# Fitting a nanobody to an acyl carrier protein, one round at a time

The surface this nanobody covers is mostly helical. A row of glutamates runs along it, interspersed with leucine, isoleucine, valine and tyrosine side chains, and a short loop and part of another helix lie at its edges. It belongs to an acyl carrier protein from a Clostridiaceae bacterium.

Target sequence: MKMPNQAKESIAKIVSGALAAVTGQSEDQFNEHTDLIRDLDMDSLALYELVIELEEHYHLQITDEDIDRIKTMGDIISFIGRKLDPGAK

Starting nanobody: QVQLQESGGGLVQAGGSLRLSCAASAAIFSISPFGWYRQAPGKERAAAAAAGRLGRAGAADSVKGRFTISRDNAKNTVYLQMNSLKPEDTAVYYCAAGRPGSFGYDYWGQGTQVTVSS

Co-folded model of the target and the binder:
């Protein structure tokens, strides 16, 4: 399933801002392949803080099962994209 | 004007408990996720716990199972319940709150000292 590039870029910008706030690292260092644990050294609280930021921003509920499936920034972007437009194909 | 006010710190023996409180204005409380941070002597400030408005809450691995963050909507207050305290928990504890349209924490309390004696 492919999102329009403009919608994907909007989600990527929001996710990048949330990651920077949680990790204290520059947004310039992030891309879709950035691994949250391996590349950013995020622990479980940092992951929960990221989820809190995204839940507040998008008014979404993100389950623990969803969190377990997320490994990279790209995974977050895809997850949010599916939640915002579940019928898109 | 003070936006966040911590209380409940003090001196406690190892194995003991304390509950920290963070009183917030209604405006901040109603729109903000909250976090508790701590800074031990000679260390960088680090997150201890966080709670969002939608019920998600967690604590750092180093204090997981011992520290619990909670929100009391009726009192516009966030708590940090600290159990089984250890000397390494000695730090200044800060309450922090975010705001809509921005990520991270924009409001910080003055901090409250917690000292755990061995």

Residues are numbered sequentially along each chain, so the nanobody's numbers follow no antibody scheme. All structures and outcomes here come from a prediction model, and real binding may differ.

In the starting model, the binder's CDR2 loop lies by target residues Tyr48 to Glu56, CDR1 touches Ile52, and CDR3 reaches toward Ile14 and His57. The binder's framework meets target Ser44, Leu45 and Glu49. Each round makes one or two replacements in the parent sequence, the best design so far, and is judged against it.

## Round 1: Gly58→Glu/Tyr105→His

Predicted binding is about the same. In CDR2, Gly58 only grazes target Leu45 and Tyr48. Glutamate rests against Tyr48, but brings its negative charge near the target's Asp64. In CDR3, Tyr105 hydrogen-bonds to target Glu49, which histidine hardly reaches. The binder's Ala60 also gains a contact with Leu45. Gains and losses may cancel, and neither replacement is kept.

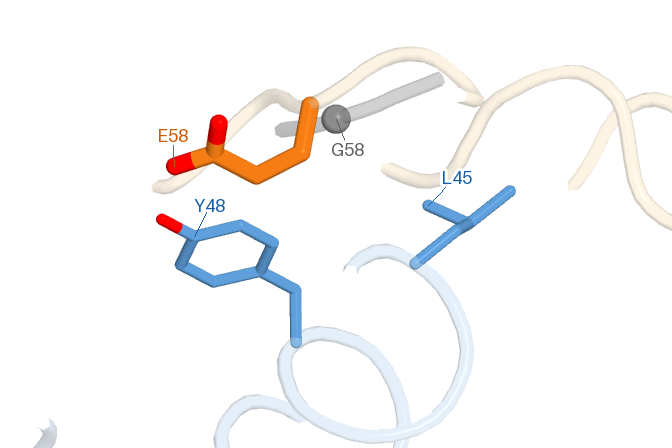
Gly58→Glu beside target Leu45 and Tyr48, with the old side chain in gray, the new one in orange and target residues in blue. In every panel, a dashed line is a polar contact in that particular model; the text follows the consensus of the predictions, so the two can differ.

## Round 2: Asp106→Ser

This design scores above the parent sequence. Neither aspartate nor serine at this CDR3 position makes a lasting contact with the target, so the contacts do not explain the gain. Removing a negative charge may help near such an acidic surface, or the loop may settle differently. Ser106 is carried forward.

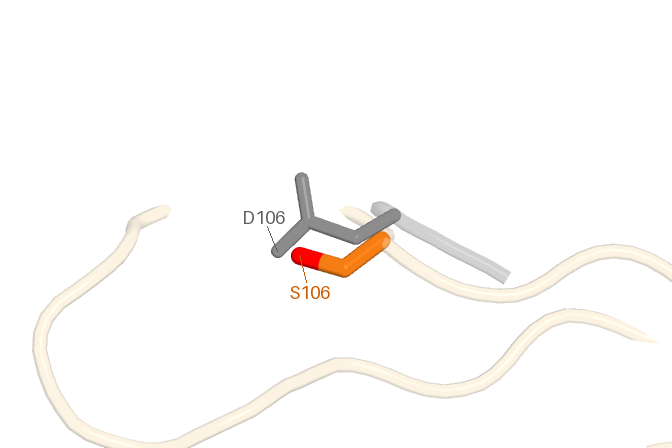
Asp106→Ser, with no target residue near enough to be drawn.

## Round 3: Arg53→Asn/Tyr105→Asn

Predicted affinity decreases sharply. Arg53, in CDR2, lies against target Glu56, forms a salt bridge with it and adds a backbone hydrogen bond. Asparagine keeps only the backbone bond. At binder position 105, the short asparagine loses the tyrosine's bond to target Glu49.

The disturbance spreads. Binder Tyr37 also lets go of Glu49, while Pro33 and Phe103 lose contact with target Glu56 and Ala18, respectively. New contacts from binder Ser32 and Leu54 to Glu56, and from Arg99 to Ala21, apparently cannot compensate. Either replacement could be responsible, and both are dropped.

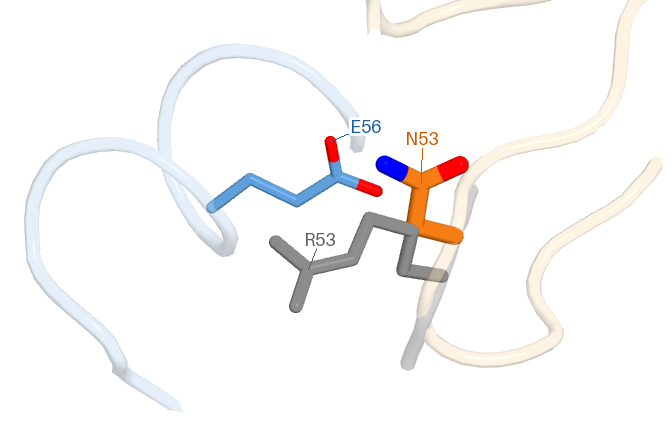
Arg53→Asn next to target Glu56.

## Round 4: Arg56→Gly

Predicted binding is far weaker, and the model no longer places the nanobody with confidence. The binder's Arg56, in CDR2, uses its whole side chain. It lies across target Tyr48, Val51 and Ile52, forms salt bridges with Glu55 and Asp64, and hydrogen-bonds to the backbone of Ile62. A long, greasy stem with a positive tip suits a hydrophobic patch bordered by acids. Glycine offers neither, which probably explains the collapse. Arg56 stays.

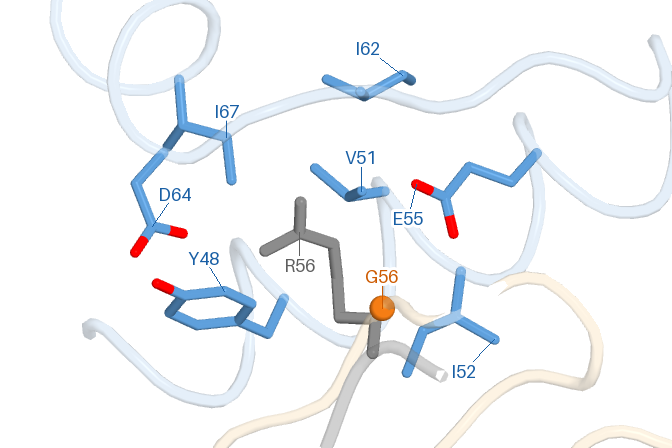
Arg56→Gly among target Tyr48, Val51, Ile52, Glu55, Ile62 and Asp64.

## Round 5: Pro33→Arg/Gly104→Lys

The pair scores far below the parent sequence and yields no reliable arrangement of the two proteins. In the parent sequence, Pro33 of CDR1 sits against target Ile52 and Glu56, and Gly104 of CDR3 makes a backbone hydrogen bond to Glu53. Positive charges might seem a natural match for these glutamates, but the long side chains may not fit where the loops run so close. This round cannot separate their effects, and neither is kept.

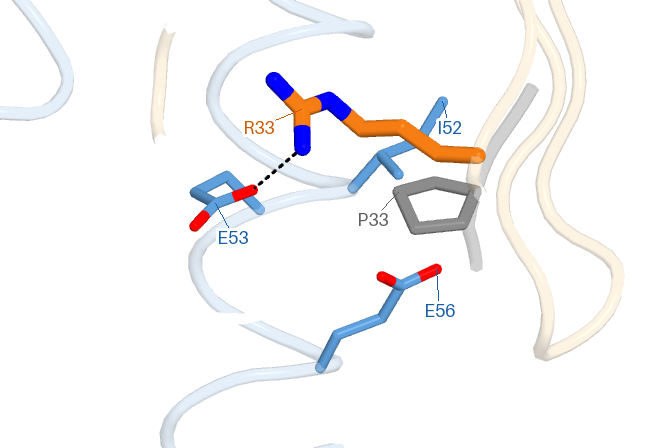
Pro33→Arg facing target Ile52, Glu53 and Glu56.

## Round 6: Gly52→Met/Phe103→Ile

Here predicted affinity decreases steeply, leaving the nanobody's position uncertain. Gly52, in CDR2, just brushes target Ile52 and Glu56, and methionine may need more room than is available. Phe103, in CDR3, spreads its ring over target Ile14, Gly17, Ala18, Glu53 and His57. Small residues like that glycine and alanine leave space for a flat ring, which branched isoleucine may fill poorly. Either or both could cause the loss, and the parent sequence is unchanged.

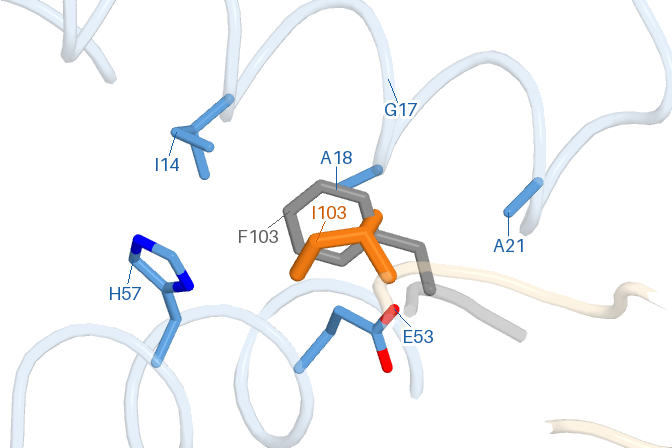
Phe103→Ile beside target Ile14, Gly17, Ala18, Glu53 and His57.

## Round 7: Ala50→Gln

The result is much weaker predicted binding, with no dependable model of the complex. Ala50, in CDR2, makes only glancing contact with target Leu45, Glu49 and Ile52. Light contact need not mean spare room: a longer, polar glutamine probably crowds this partly hydrophobic spot. Alanine is retained.

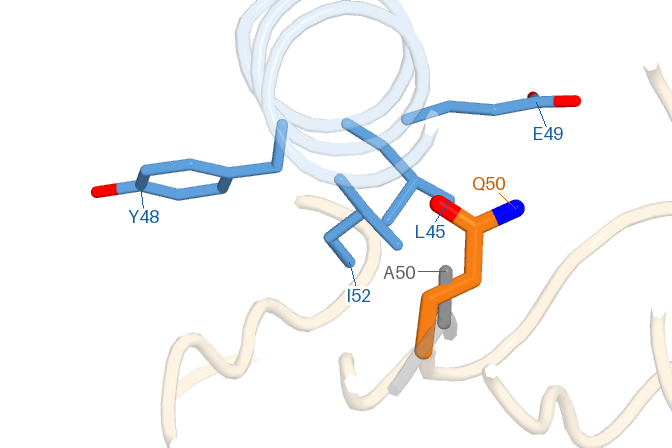
Ala50→Gln near target Leu45, Tyr48, Glu49 and Ile52.

## Round 8: Pro33→His/Ala57→Ile

Predicted affinity increases. The binder's His33 preserves proline's contacts with target Ile52 and Glu56 and adds hydrogen bonds to Glu53 and Glu56. Its compact ring can both lie against a surface and donate hydrogen bonds, which proline cannot do. In CDR2, Ile57 only skims target Tyr48, as alanine does, while nearby Leu54 gains contact with target Glu56.

The new bonds make histidine the likelier contributor, although neither replacement is tested alone. Both join Ser106 in the parent sequence.

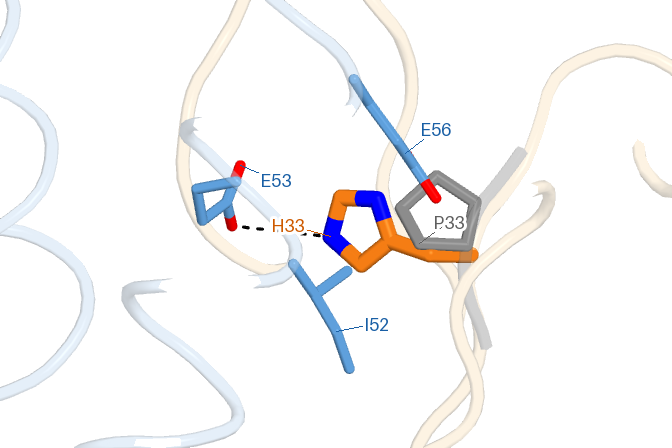
Pro33→His with target Ile52, Glu53 and Glu56.

## Round 9: Arg56→Tyr/Phe103→Ile

This variant scores well below the new parent sequence, and the model cannot settle on a placement. Tyrosine at binder position 56 could cover hydrophobic surface, but has no positive charge for target Glu55 and Asp64. Isoleucine at 103 again removes the ring that lies by target Ile14 and His57. Given round 4, losing the arginine may be enough to explain the result, so the cost of Ile103 remains unknown. Both are discarded.

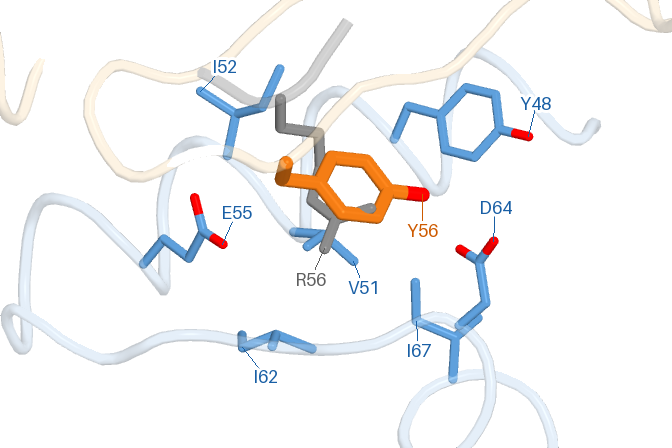
Arg56→Tyr among target Tyr48, Val51, Ile52, Glu55, Ile62 and Asp64.

## Round 10: Tyr105→Gln

Predicted binding is weaker. The binder's tyrosine holds its hydroxyl out on a rigid ring to bond with target Glu49. Glutamine can also donate hydrogen bonds, but it is shorter and more flexible, and finds no stable partner on the target. The lost bond may contribute, as may the lost ring, since histidine is tolerated in the round 1 pair without that bond. Tyr105 stays.

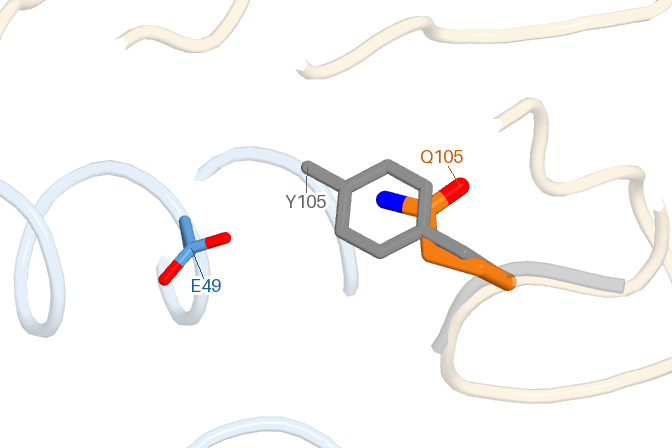
Tyr105→Gln near target Glu49.

## Round 11: Gly52→Ser

Predicted affinity decreases greatly. Serine makes firmer contact with target Ile52 than glycine does, but its CDR2 neighbours lose their hold. Binder Arg53 gives up both its backbone bond and its close contact with target Glu56, and Leu54 leaves Glu55. The binder's Asp61 also ends up near the like-charged Asp43 of the target. Even a small side chain seems to displace this loop, so glycine is kept.

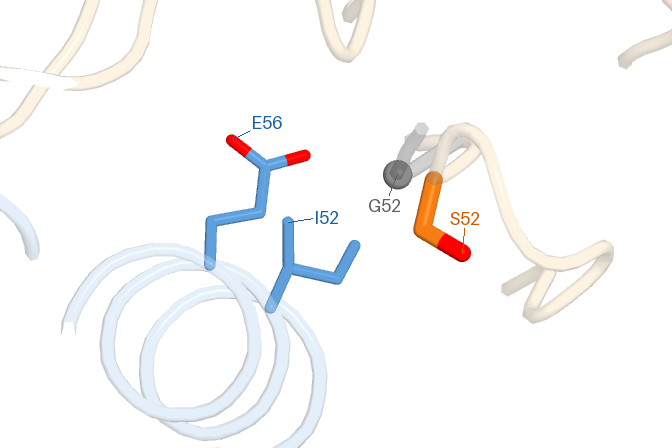
Gly52→Ser beside target Ile52 and Glu56.

## Round 12: Tyr105→Pro

Proline scores far below the parent sequence. Like glutamine, it loses the bond to target Glu49 and makes no consistent contact of its own. The larger penalty may come from its constrained backbone, which could distort CDR3 right beside the binder's Phe103 and Gly104. The replacement is dropped.

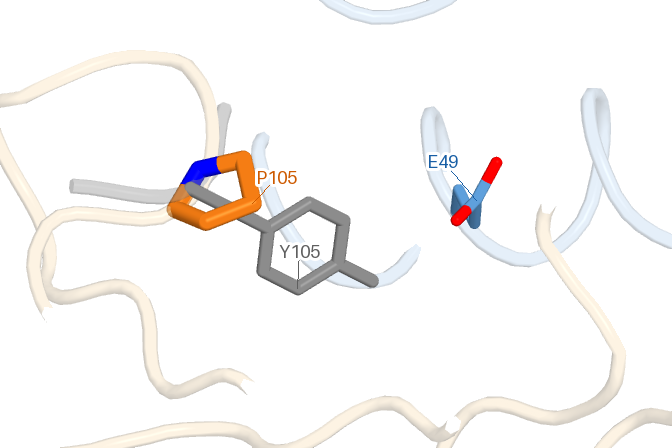
Tyr105→Pro near target Glu49.

## Round 13: Gly104→Ser

Predicted binding becomes much weaker, and no trustworthy pose emerges. The binder's Gly104 bonds to target Glu53 through its backbone, which brings the two chains close together. Serine may clash there, or disfavor a backbone shape that glycine adopts easily. Either explanation would also fit the lysine in round 5. Gly104 is retained.

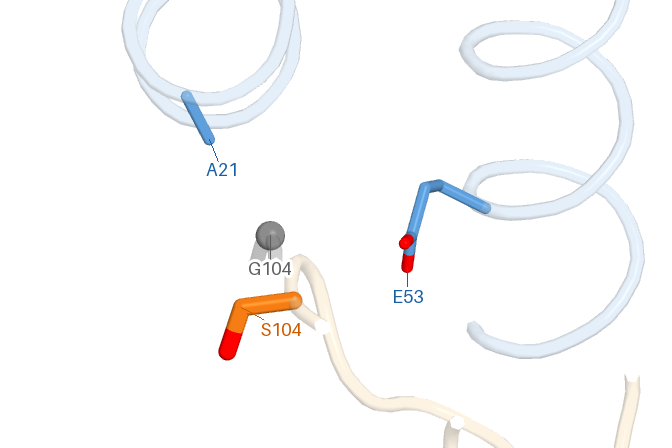
Gly104→Ser near target Ala21 and Glu53.

## Round 14: Arg53→Tyr

The design scores about level with the parent sequence. By this point the binder's Arg53 no longer shows its earlier salt bridge, but still lies against target Glu56 and bonds to it through the backbone. Tyrosine preserves both contacts, suggesting that a positive charge is dispensable here. With no clear gain, arginine stays.

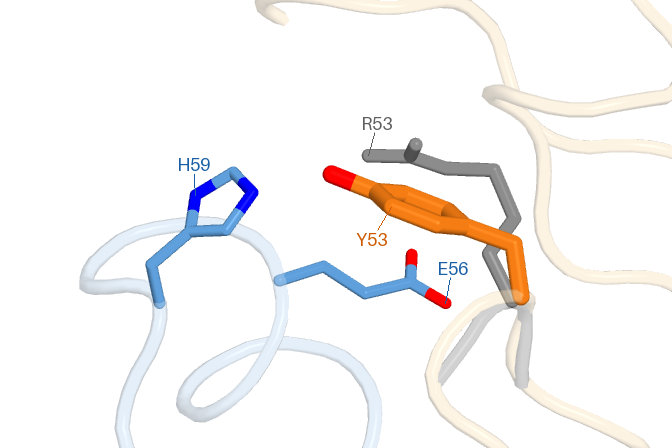
Arg53→Tyr beside target Glu56 and His59.

## Round 15: Arg53→Lys

Predicted affinity is essentially unchanged. Lysine also keeps the backbone bond and the side-chain contact with target Glu56. Three sizeable side chains thus serve about equally at this binder position. The shorter asparagine of round 3 loses the side-chain contact, though its effect is entangled with a second replacement. Lysine is not carried forward.

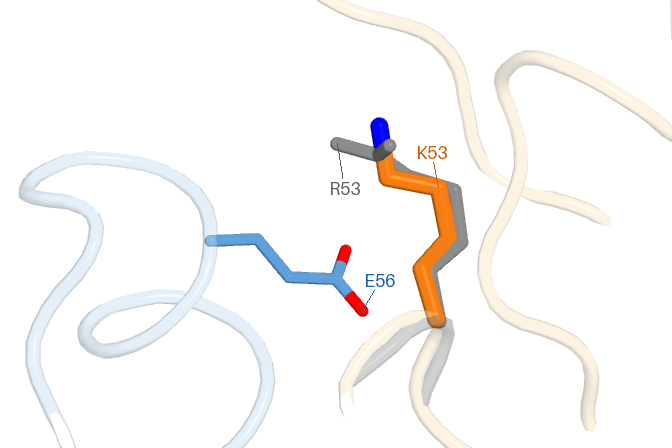
Arg53→Lys next to target Glu56.

## Round 16: Gly52→Asp

Far weaker predicted binding follows. Aspartate presses against target Ile52 and puts a negative charge near Glu55. As with serine, binder Arg53 loses its hold on Glu56 and Leu54 leaves Glu55. Binder Ala50 and the backbone of Arg56 pick up contacts with target Tyr48, suggesting a shifted loop. Repulsion may add to the damage, but neutral serine costs the same contacts, so the shared problem is probably having a side chain here at all. Gly52 stays.

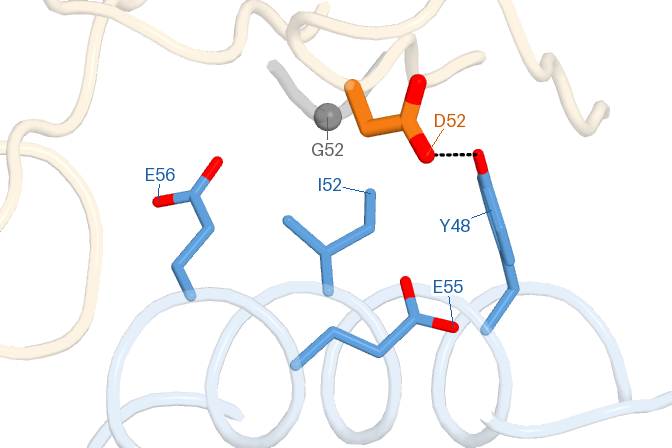
Gly52→Asp among target Tyr48, Ile52, Glu55 and Glu56.

## The resulting design

The best design is the one from round 8, carrying Pro33→His/Ala57→Ile/Asp106→Ser. It scores far above the starting nanobody, although its predicted interface is only moderately confident.

Final sequence: QVQLQESGGGLVQAGGSLRLSCAASAAIFSISHFGWYRQAPGKERAAAAAAGRLGRIGAADSVKGRFTISRDNAKNTVYLQMNSLKPEDTAVYYCAAGRPGSFGYSYWGQGTQVTVSS

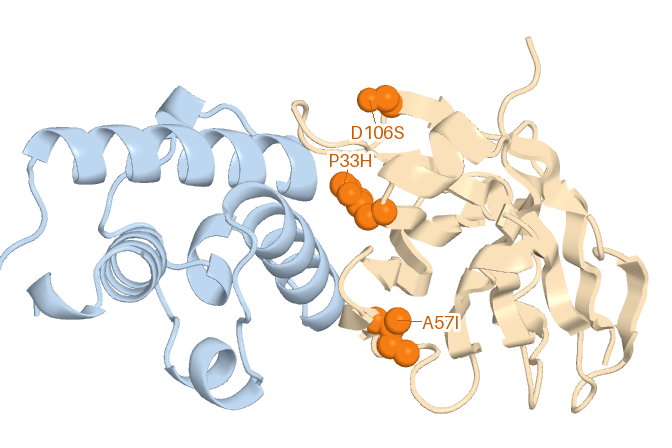
The whole final complex, with the target in pale blue, the binder in pale orange and the side chains that differ from the start as orange spheres.

## What this target wants from a binder

The predictions favor side chains that match this surface's mix of acidic and hydrophobic residues. The clearest case is arginine at binder position 56, which covers target Tyr48, Val51 and Ile52 while pairing with Glu55 and Asp64. Histidine at 33 appears to suit Ile52, Glu53 and Glu56, and tyrosine at 105 joins the binder's Tyr37 in bonding to Glu49. Phenylalanine at 103 covers the patch around target Ile14 and His57, though it is never replaced alone. Binder position 53 is more forgiving, accepting arginine, lysine or tyrosine against Glu56. Just off the interface, serine is preferred to aspartate at 106.

The predictions equally favor keeping the tight spots small, with glycine at binder positions 52 and 104 and alanine at 50. They argue against adding even a serine at either glycine, putting proline at 105, or giving up the arginine at 56. On this target, an extra contact or an attractive charge seems useful only if the loops can still lie close to the helix.